The target was a bacterial molybdopterin synthase sulfur carrier subunit, with this sequence: MPELTVLYFAHLRDQRGLDSERIASTAVTARDLYRELTQRHGLTLPERTVIVAVNESMVNWDAPLADGDTVVFLPPVSGG

The starting design was an 89-residue minibinder: HMSRPRRALAAAFRLFLAFRRRIRAEPARAEALLREFQREFDQIIEDFRAAGNEDDNDPDPFFAGFDVSALRRVKQILVDALRKVIAAQ

Backbone model:
């Protein structure tokens, strides 16, 4: 079963109650993963406001996930 | 091909993950490593600023309005995360 490391920052970290976790997931894309985590843990931020990265690379929400990936979620940082 | 904000954020996350590993591996040097992280992040900000209007002919709508102040906010978020790593040691 695919295993992923997820990092949460700022408000998402506060909502989840931890800064990182290893999870088993069959999510195909970053979007699928975020929706799963939202349902599971009650995250409230819309994906359109969240920055996602996989393995130190900025990705779009359709980016595929693979076993062993590290996925980063950073909430809104708009300053303009 | 990547826009200025995407390149800056990719560099920022790469830098963060590297320094998180180094701080965990060398707790006695954590404060010095945090200062190094901040200096290297400031170079990311300068590179972003110096690239100026590079994306004007090919804008990235996801990052509309992303500027230096947004990147400074990212810096603060990541510094705070590293401080929590240090405090947990």
């Amino acid at each position: 079963m695919p295993e992923l490391t997820v990092l949460y920052f700022a408000h998402l970290r506060d909502q989840r109650g931890l800064d990182s976790e290893r999870i088993a997931s069959t999510a195909v894309t970053a979007r699928d993963l975020y929706r799963e985590l939202t349902q599971r843990h009650g995250l409230t931020l819309p994906e359109r406001t969240v920055i996602v990265a996989v393995n130190e690379s900025m990705v779009n929400w359709d980016a595929p996930l693979a076993d062993g990936d590290t996925v980063v979620f950073l909430p809104p940082v708009s300053g303009g | 091909h990547m826009s200025r904000p995407r390149r800056a954020l990719a560099a920022a996350f790469r830098l963060f993950l590297a320094f998180r590993r180094r701080i965990r591996a060398e707790p006695a040097r954590a404060e010095a490593l945090l200062r190094e992280f901040q200096r290297e992040f400031d170079q990311i900000i300068e590179d972003f600023r110096a690239a100026g209007n590079e994306d004007d002919n090919d804008p990235d709508p996801f990052f509309a309005g992303f500027d230096v102040s947004a990147l400074r906010r990212v810096k603060q978020i990541l510094v705070d995360a590293l401080r929590k790593v240090i405090a947990a040691q």

The site centred on the target's strands, where Leu7, Phe9, Ile51, Ala53, Val72 and Leu74 formed a hydrophobic surface with the loop residue Met58. Around it lay the target's charged Arg13, Asp19 and Glu56, a helical stretch carrying Arg48 and Thr49, and the C-terminal tail from Pro75 onward. The binder met this site with its first and third helices and the loop preceding the third.

Every statement about binding here rests on a prediction of the interface, with structures and outcomes alike computed rather than measured. In each round, mutations were made in the best design so far, called the template.

## Round 1: L78F

Compared with the starting design, L78F produced tighter predicted binding. In the binder's third helix, Leu78 had rested against the target's Phe9, and Phe78 kept that partner, possibly with a better fit between two aromatic rings. Contacts also appeared elsewhere, as the binder's Leu17, Arg20 and Phe62 reached the target's Val72, Leu7 and Thr49, respectively. This variant became the template.

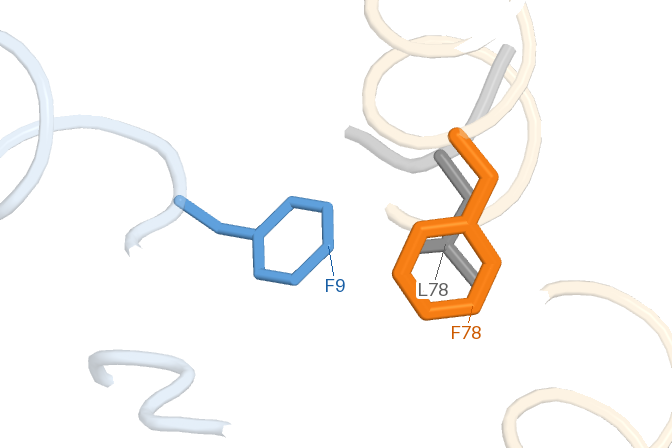
L78F beside the target's Phe9, with the old side chain in gray, the new one in orange and the target in blue. Here and below, any dashes link polar atoms that lie close in one sampled model; some don't hold up in repeat predictions, and the text doesn't count them.

## Round 2: F16V

Under the F16V variant, the modelled interaction was essentially unaffected. Phe16, in the binder's first helix, had lain against the target's Phe9, whereas the smaller valine found no steady partner. That contact appeared dispensable, perhaps because the third helix also covered the same ring. The template kept Phe16.

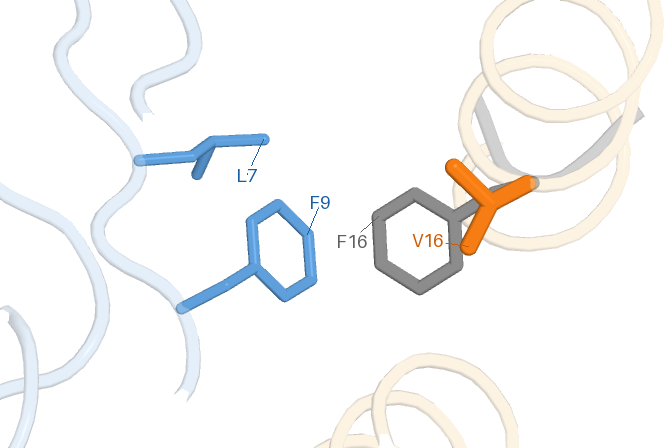
F16V with the target's Leu7 and Phe9.

## Round 3: L9W

The computed verdict on L9W was reduced binding. Leu9, in the binder's first helix, had only grazed the target's Ile51 and Met58, while tryptophan pressed against both and against Leu74. However, the binder's Phe13 lost those same three partners and gained the target's Glu56. The bulky indole seemed to have displaced a well-seated neighbour, and the mutation was dropped.

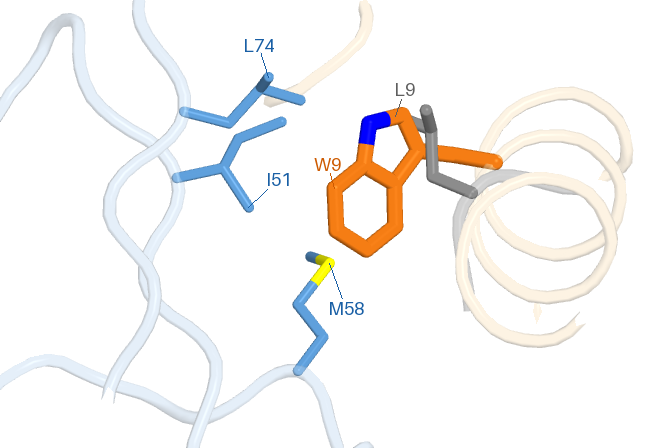
L9W with the target's Ile51, Met58 and Leu74.

## Round 4: R14M and F16K

R14M and F16K were examined together, and the prediction was greatly reduced binding. In the template's first helix, Arg14 had brushed the target's Glu56 and Phe16 had touched the target's Phe9. The variant could not be placed reliably, so its contacts were unknown. Removing a positive charge near an acid and adding one beside a hydrophobic surface could both have hurt, but this round did not separate them. Neither was kept.

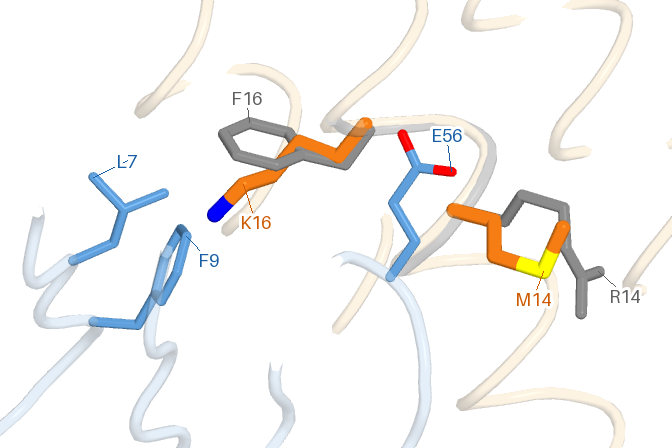
R14M and F16K, laid onto the earlier design's pose, with the target's Leu7, Phe9 and Glu56.

## Round 5: R14N

When R14N was made alone, predicted binding fell steeply. Again the model gave no trustworthy pose. The binder's Arg14 had made too slight a contact with the target's Glu56 to explain so large a loss, although attraction between opposite charges can act without close packing. Both variants lacking this arginine fared badly, which suggested that its charge mattered. It stayed in the template.

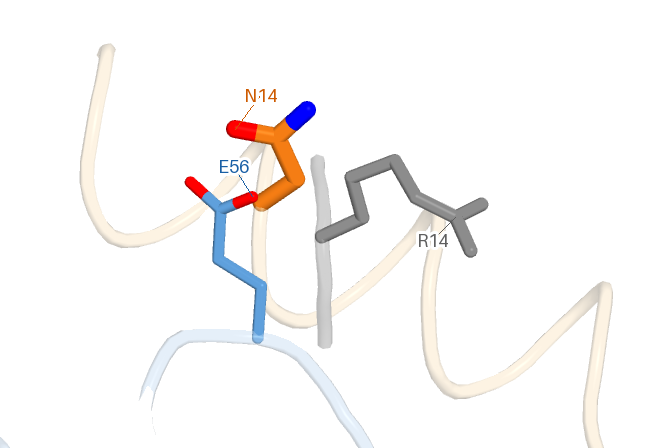
R14N with the target's Glu56.

## Round 6: A70F

Relative to the template, A70F gave looser predicted binding. Ala70, in the binder's third helix, had lightly touched Val77 and Ser78 in the target's tail, while phenylalanine packed against Val77 alone. The contacts did not explain the loss, though a large ring may have been awkward so near the tail. Alanine was retained.

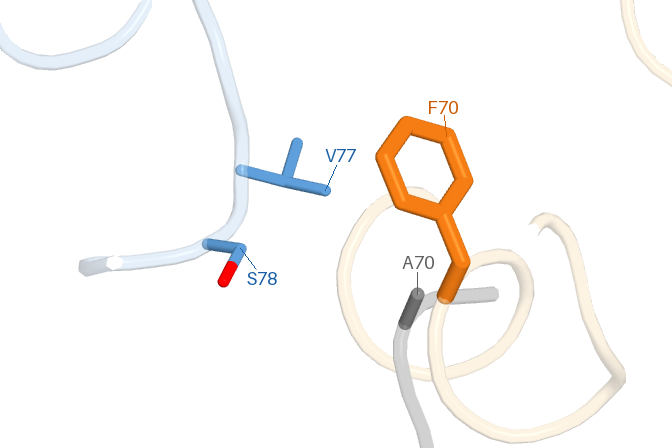
A70F with the target's Val77 and Ser78.

## Round 7: I77V

With I77V, the interaction was predicted to be disfavoured. Both isoleucine and valine at this third-helix position contacted the target's Phe9, so no change of partner accounted for the result. Valine is one carbon smaller and may have filled the space less completely. The template was unchanged.

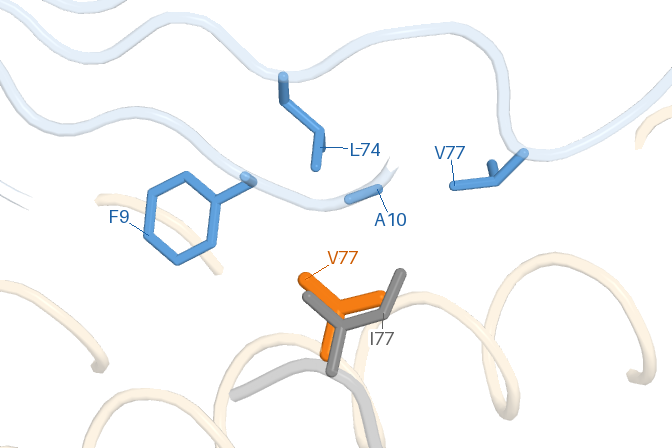
I77V with the target's Phe9, Ala10, Leu74 and Val77.

## Round 8: K84R

The verdict on K84R was improved predicted binding. Lys84, in the binder's third helix, had sat near the like charge of the target's Arg13. Arg84 remained there, but packed against that residue and formed a salt bridge with the target's Asp19. Its longer reach and flat guanidinium group probably made both possible. Although the binder's Phe62 lost contact with the target's Thr49, K84R was carried forward.

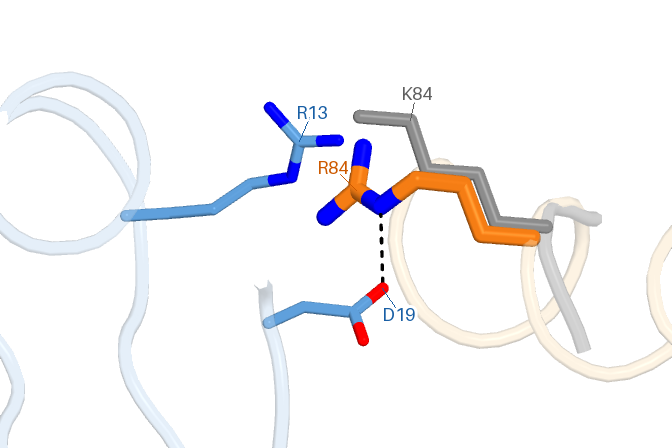
K84R with the target's Arg13 and Asp19.

## Round 9: D67L

For D67L, the prediction was a large loss of binding. Asp67, in the binder's loop, had only skimmed the target's Gly79, and the leucine variant could not be positioned with confidence. Aspartate often steadies a loop by hydrogen bonding to nearby backbone, which was one possible explanation, but the interface contacts supplied none. The template kept Asp67.

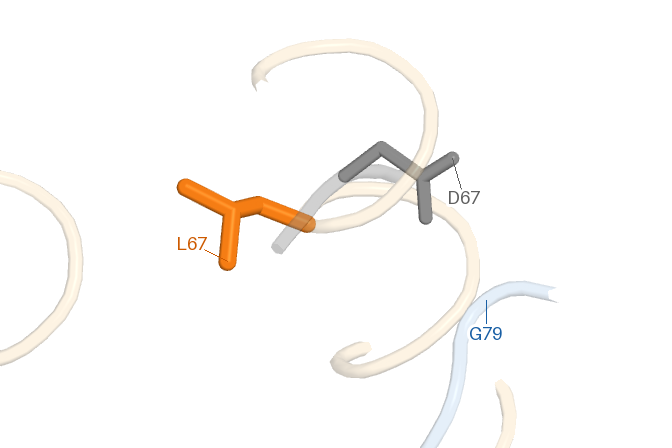
D67L, laid onto the earlier design's pose, with the target's Gly79.

## Round 10: I44L and R84A

When I44L and R84A were made together, predicted binding went down. Position 44, in the binder's second helix, had no consistent target contact with either side chain. At binder position 84, alanine escaped the like charge of the target's Arg13, but gave up both the packing against it and the salt bridge to Asp19. That was the likelier cause, although an effect of I44L within the binder could not be excluded. Both were discarded.

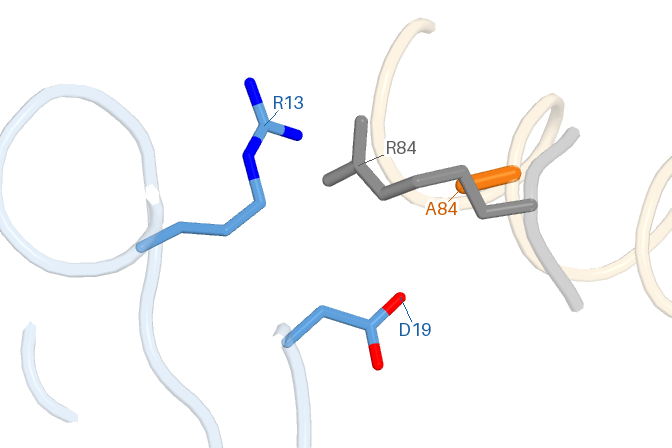
R84A with the target's Arg13 and Asp19.

## Round 11: F13W and F78W

Against the template, F13W with F78W produced far looser modelled binding. The binder's Phe13 had nestled among the target's Ile51, Ala53, Met58, Val72 and Leu74. Trp13 kept only Ala53 and Val72 of these, adding the target's Phe9 and Glu56 and a hydrogen bond to the backbone of Asn55. The binder's Trp78 held on to the target's Phe9 and added Leu74.

Elsewhere, contacts formed with the target's tail, while the binder's Arg20 left the target's Leu7. The two larger rings together apparently shifted the fit, and neither was adopted.

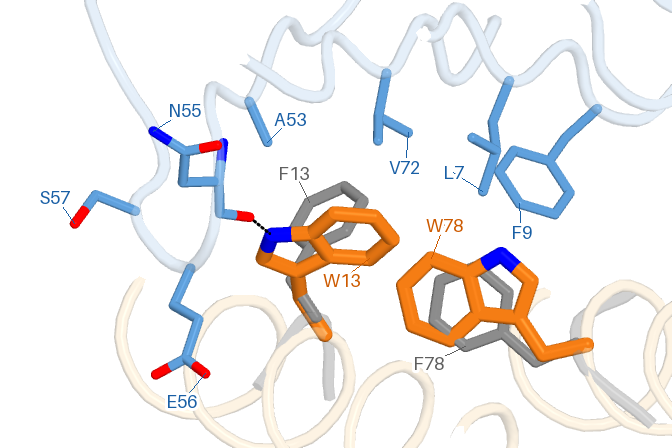
F13W and F78W with the target's Leu7, Phe9, Ala53, Asn55, Glu56, Ser57 and Val72.

## Round 12: D60H

Under D60H, the predicted interaction was strongly favoured. Asp60, in the binder's loop, had lacked a steady partner. Histidine hydrogen bonded to the backbone of the target's Arg48 and lay against Thr49 and Ile51, a partly nonpolar patch that plausibly suited a ring better than a carboxylate. The binder's Pro61 also reached the target's Thr49, and the binder's Leu9 settled onto the target's Ile51 and Leu74. This variant became the template.

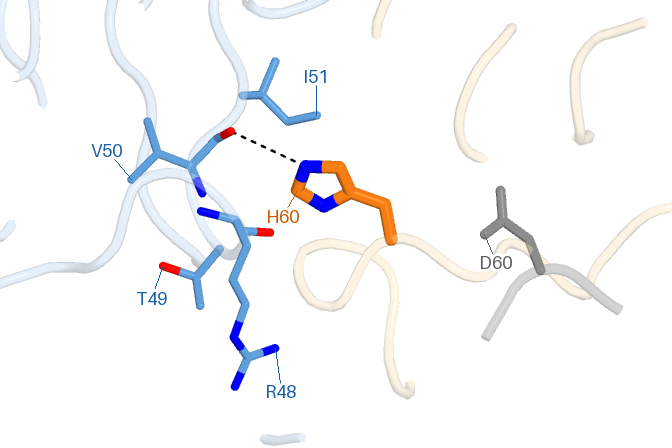
D60H, with the old binder laid onto the new pose, beside the target's Arg48, Thr49, Val50 and Ile51.

## Round 13: L9I

The computed verdict on L9I was roughly unchanged binding. The binder's Leu9 now contacted the target's Ile51, Met58 and Leu74, of which isoleucine retained only Met58, while the binder's Pro61 gained the target's Arg48. The position seemed to tolerate a new shape at the same size better than it had tolerated tryptophan. Leucine remained.

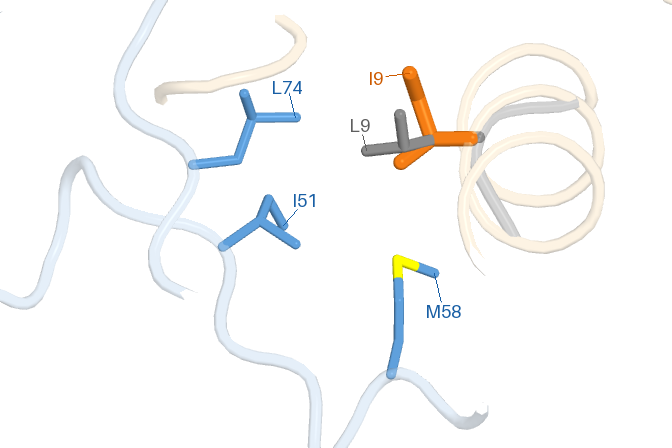
L9I with the target's Ile51, Met58 and Leu74.

## Round 14: A10Q and A18R

A10Q and A18R were tried as a pair, and the prediction was enhanced binding. These first-helix alanines had scarcely reached the target's Met58 and Glu56, respectively. The binder's Gln10 hydrogen bonded to the backbone of both, and its Arg18 packed against the target's Glu56 and formed a salt bridge with it. Longer polar side chains appeared to span the gap to this target loop, though neither could be credited alone. Both were carried forward.

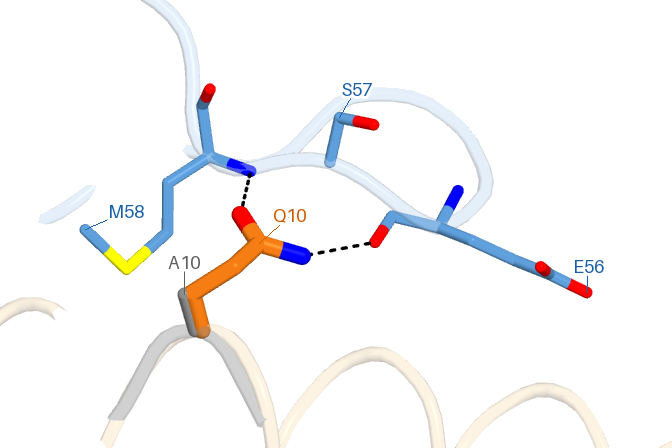
A10Q with the target's Glu56, Ser57 and Met58.

## Round 15: F13I and I77Y

When F13I and I77Y were introduced together, predicted binding went up. The binder's Ile13 kept the target's Ala53 and Met58 but gave up Ile51, Val72 and Leu74, and the binder's Leu17 lost the target's Asn55. At binder position 77, tyrosine exchanged the target's Phe9 for Ala10 while keeping the target's Val77. The contacts did not readily explain the gain, and the contribution of each mutation was unknown. Both entered the template.

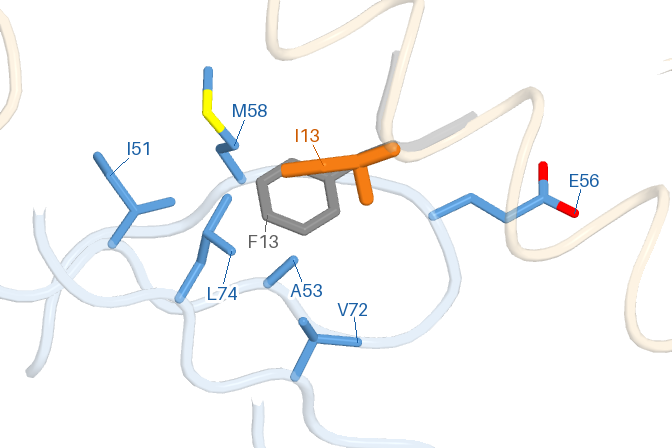
F13I with the target's Ile51, Ala53, Glu56, Met58, Val72 and Leu74.

## Round 16: R73T

Compared with the template, R73T produced about equivalent predicted binding. Arg73, in the binder's third helix, had leaned on the target's Val77 and hydrogen bonded to its backbone. Threonine preserved only the packing, which suggested that the hydrogen bond added little. The template kept Arg73.

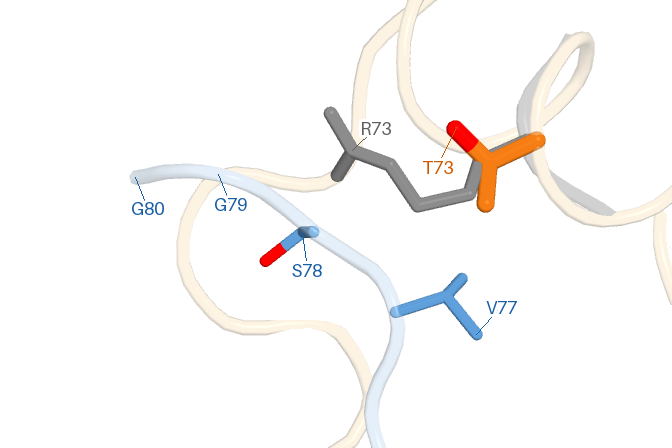
R73T with the target's Val77, Ser78, Gly79 and Gly80.

## Round 17: A64R

Under A64R, the computed interaction was largely unaffected. Ala64, in the binder's loop, had made a backbone hydrogen bond to the target's Ser78, whereas arginine made only glancing contact with that residue. Here too, a hydrogen bond to the tail seemed to carry little weight. Alanine was retained.

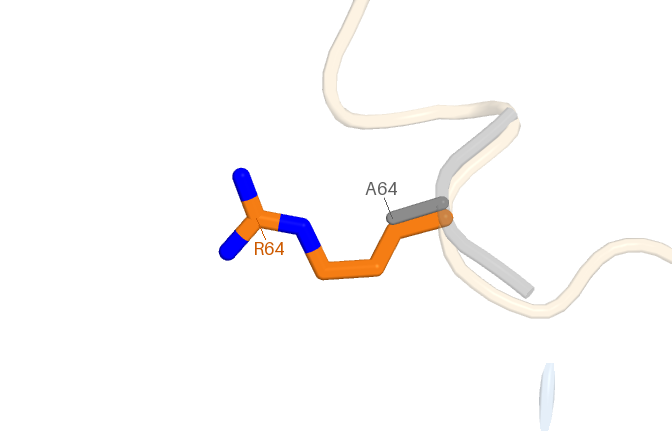
A64R, with no target residue near enough to be drawn.

## The resulting design

The best design came from round 15 and combined A10Q, F13I, A18R, D60H, I77Y, L78F and K84R. Its interface was modelled with confidence, and its predicted binding was far better than that of the start.

Its sequence was: HMSRPRRALQAAIRLFLRFRRRIRAEPARAEALLREFQREFDQIIEDFRAAGNEDDNDPHPFFAGFDVSALRRVKQYFVDALRRVIAAQ

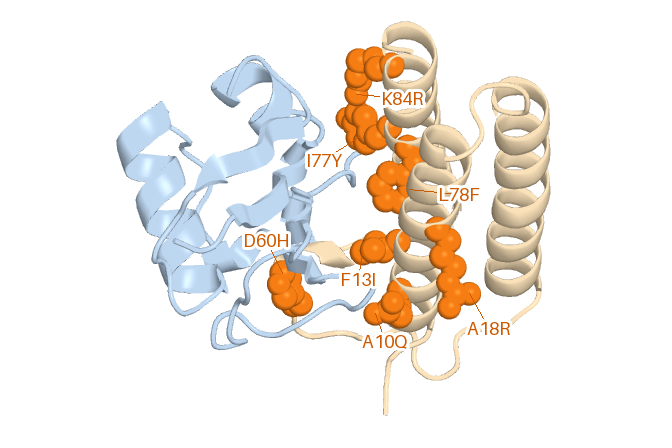
The final complex, with the target in pale blue, the binder in pale orange and the side chains that differ from the start as orange spheres.

Over the target's hydrophobic centre, the predictions favoured nonpolar side chains of fitting size: leucine or isoleucine at binder position 9, phenylalanine at 78 against the target's Phe9, and isoleucine at 13 when paired with tyrosine at 77. Around the rim, they favoured polar side chains that reached a partner. Histidine at binder position 60 gave a large predicted gain beside the target's Thr49 and Ile51, and arginine at 84 paired with the target's Asp19. The target's Glu56 loop was met by the binder's Gln10 and its arginines at 14, 18 and 21.

The predictions disfavoured tryptophan at binder position 9, tryptophans at 13 and 78 together, phenylalanine at 70 and the smaller valine at 77. They also argued for keeping the binder's Arg14 and Asp67, whose replacements were very costly even though both had only lightly touched the target.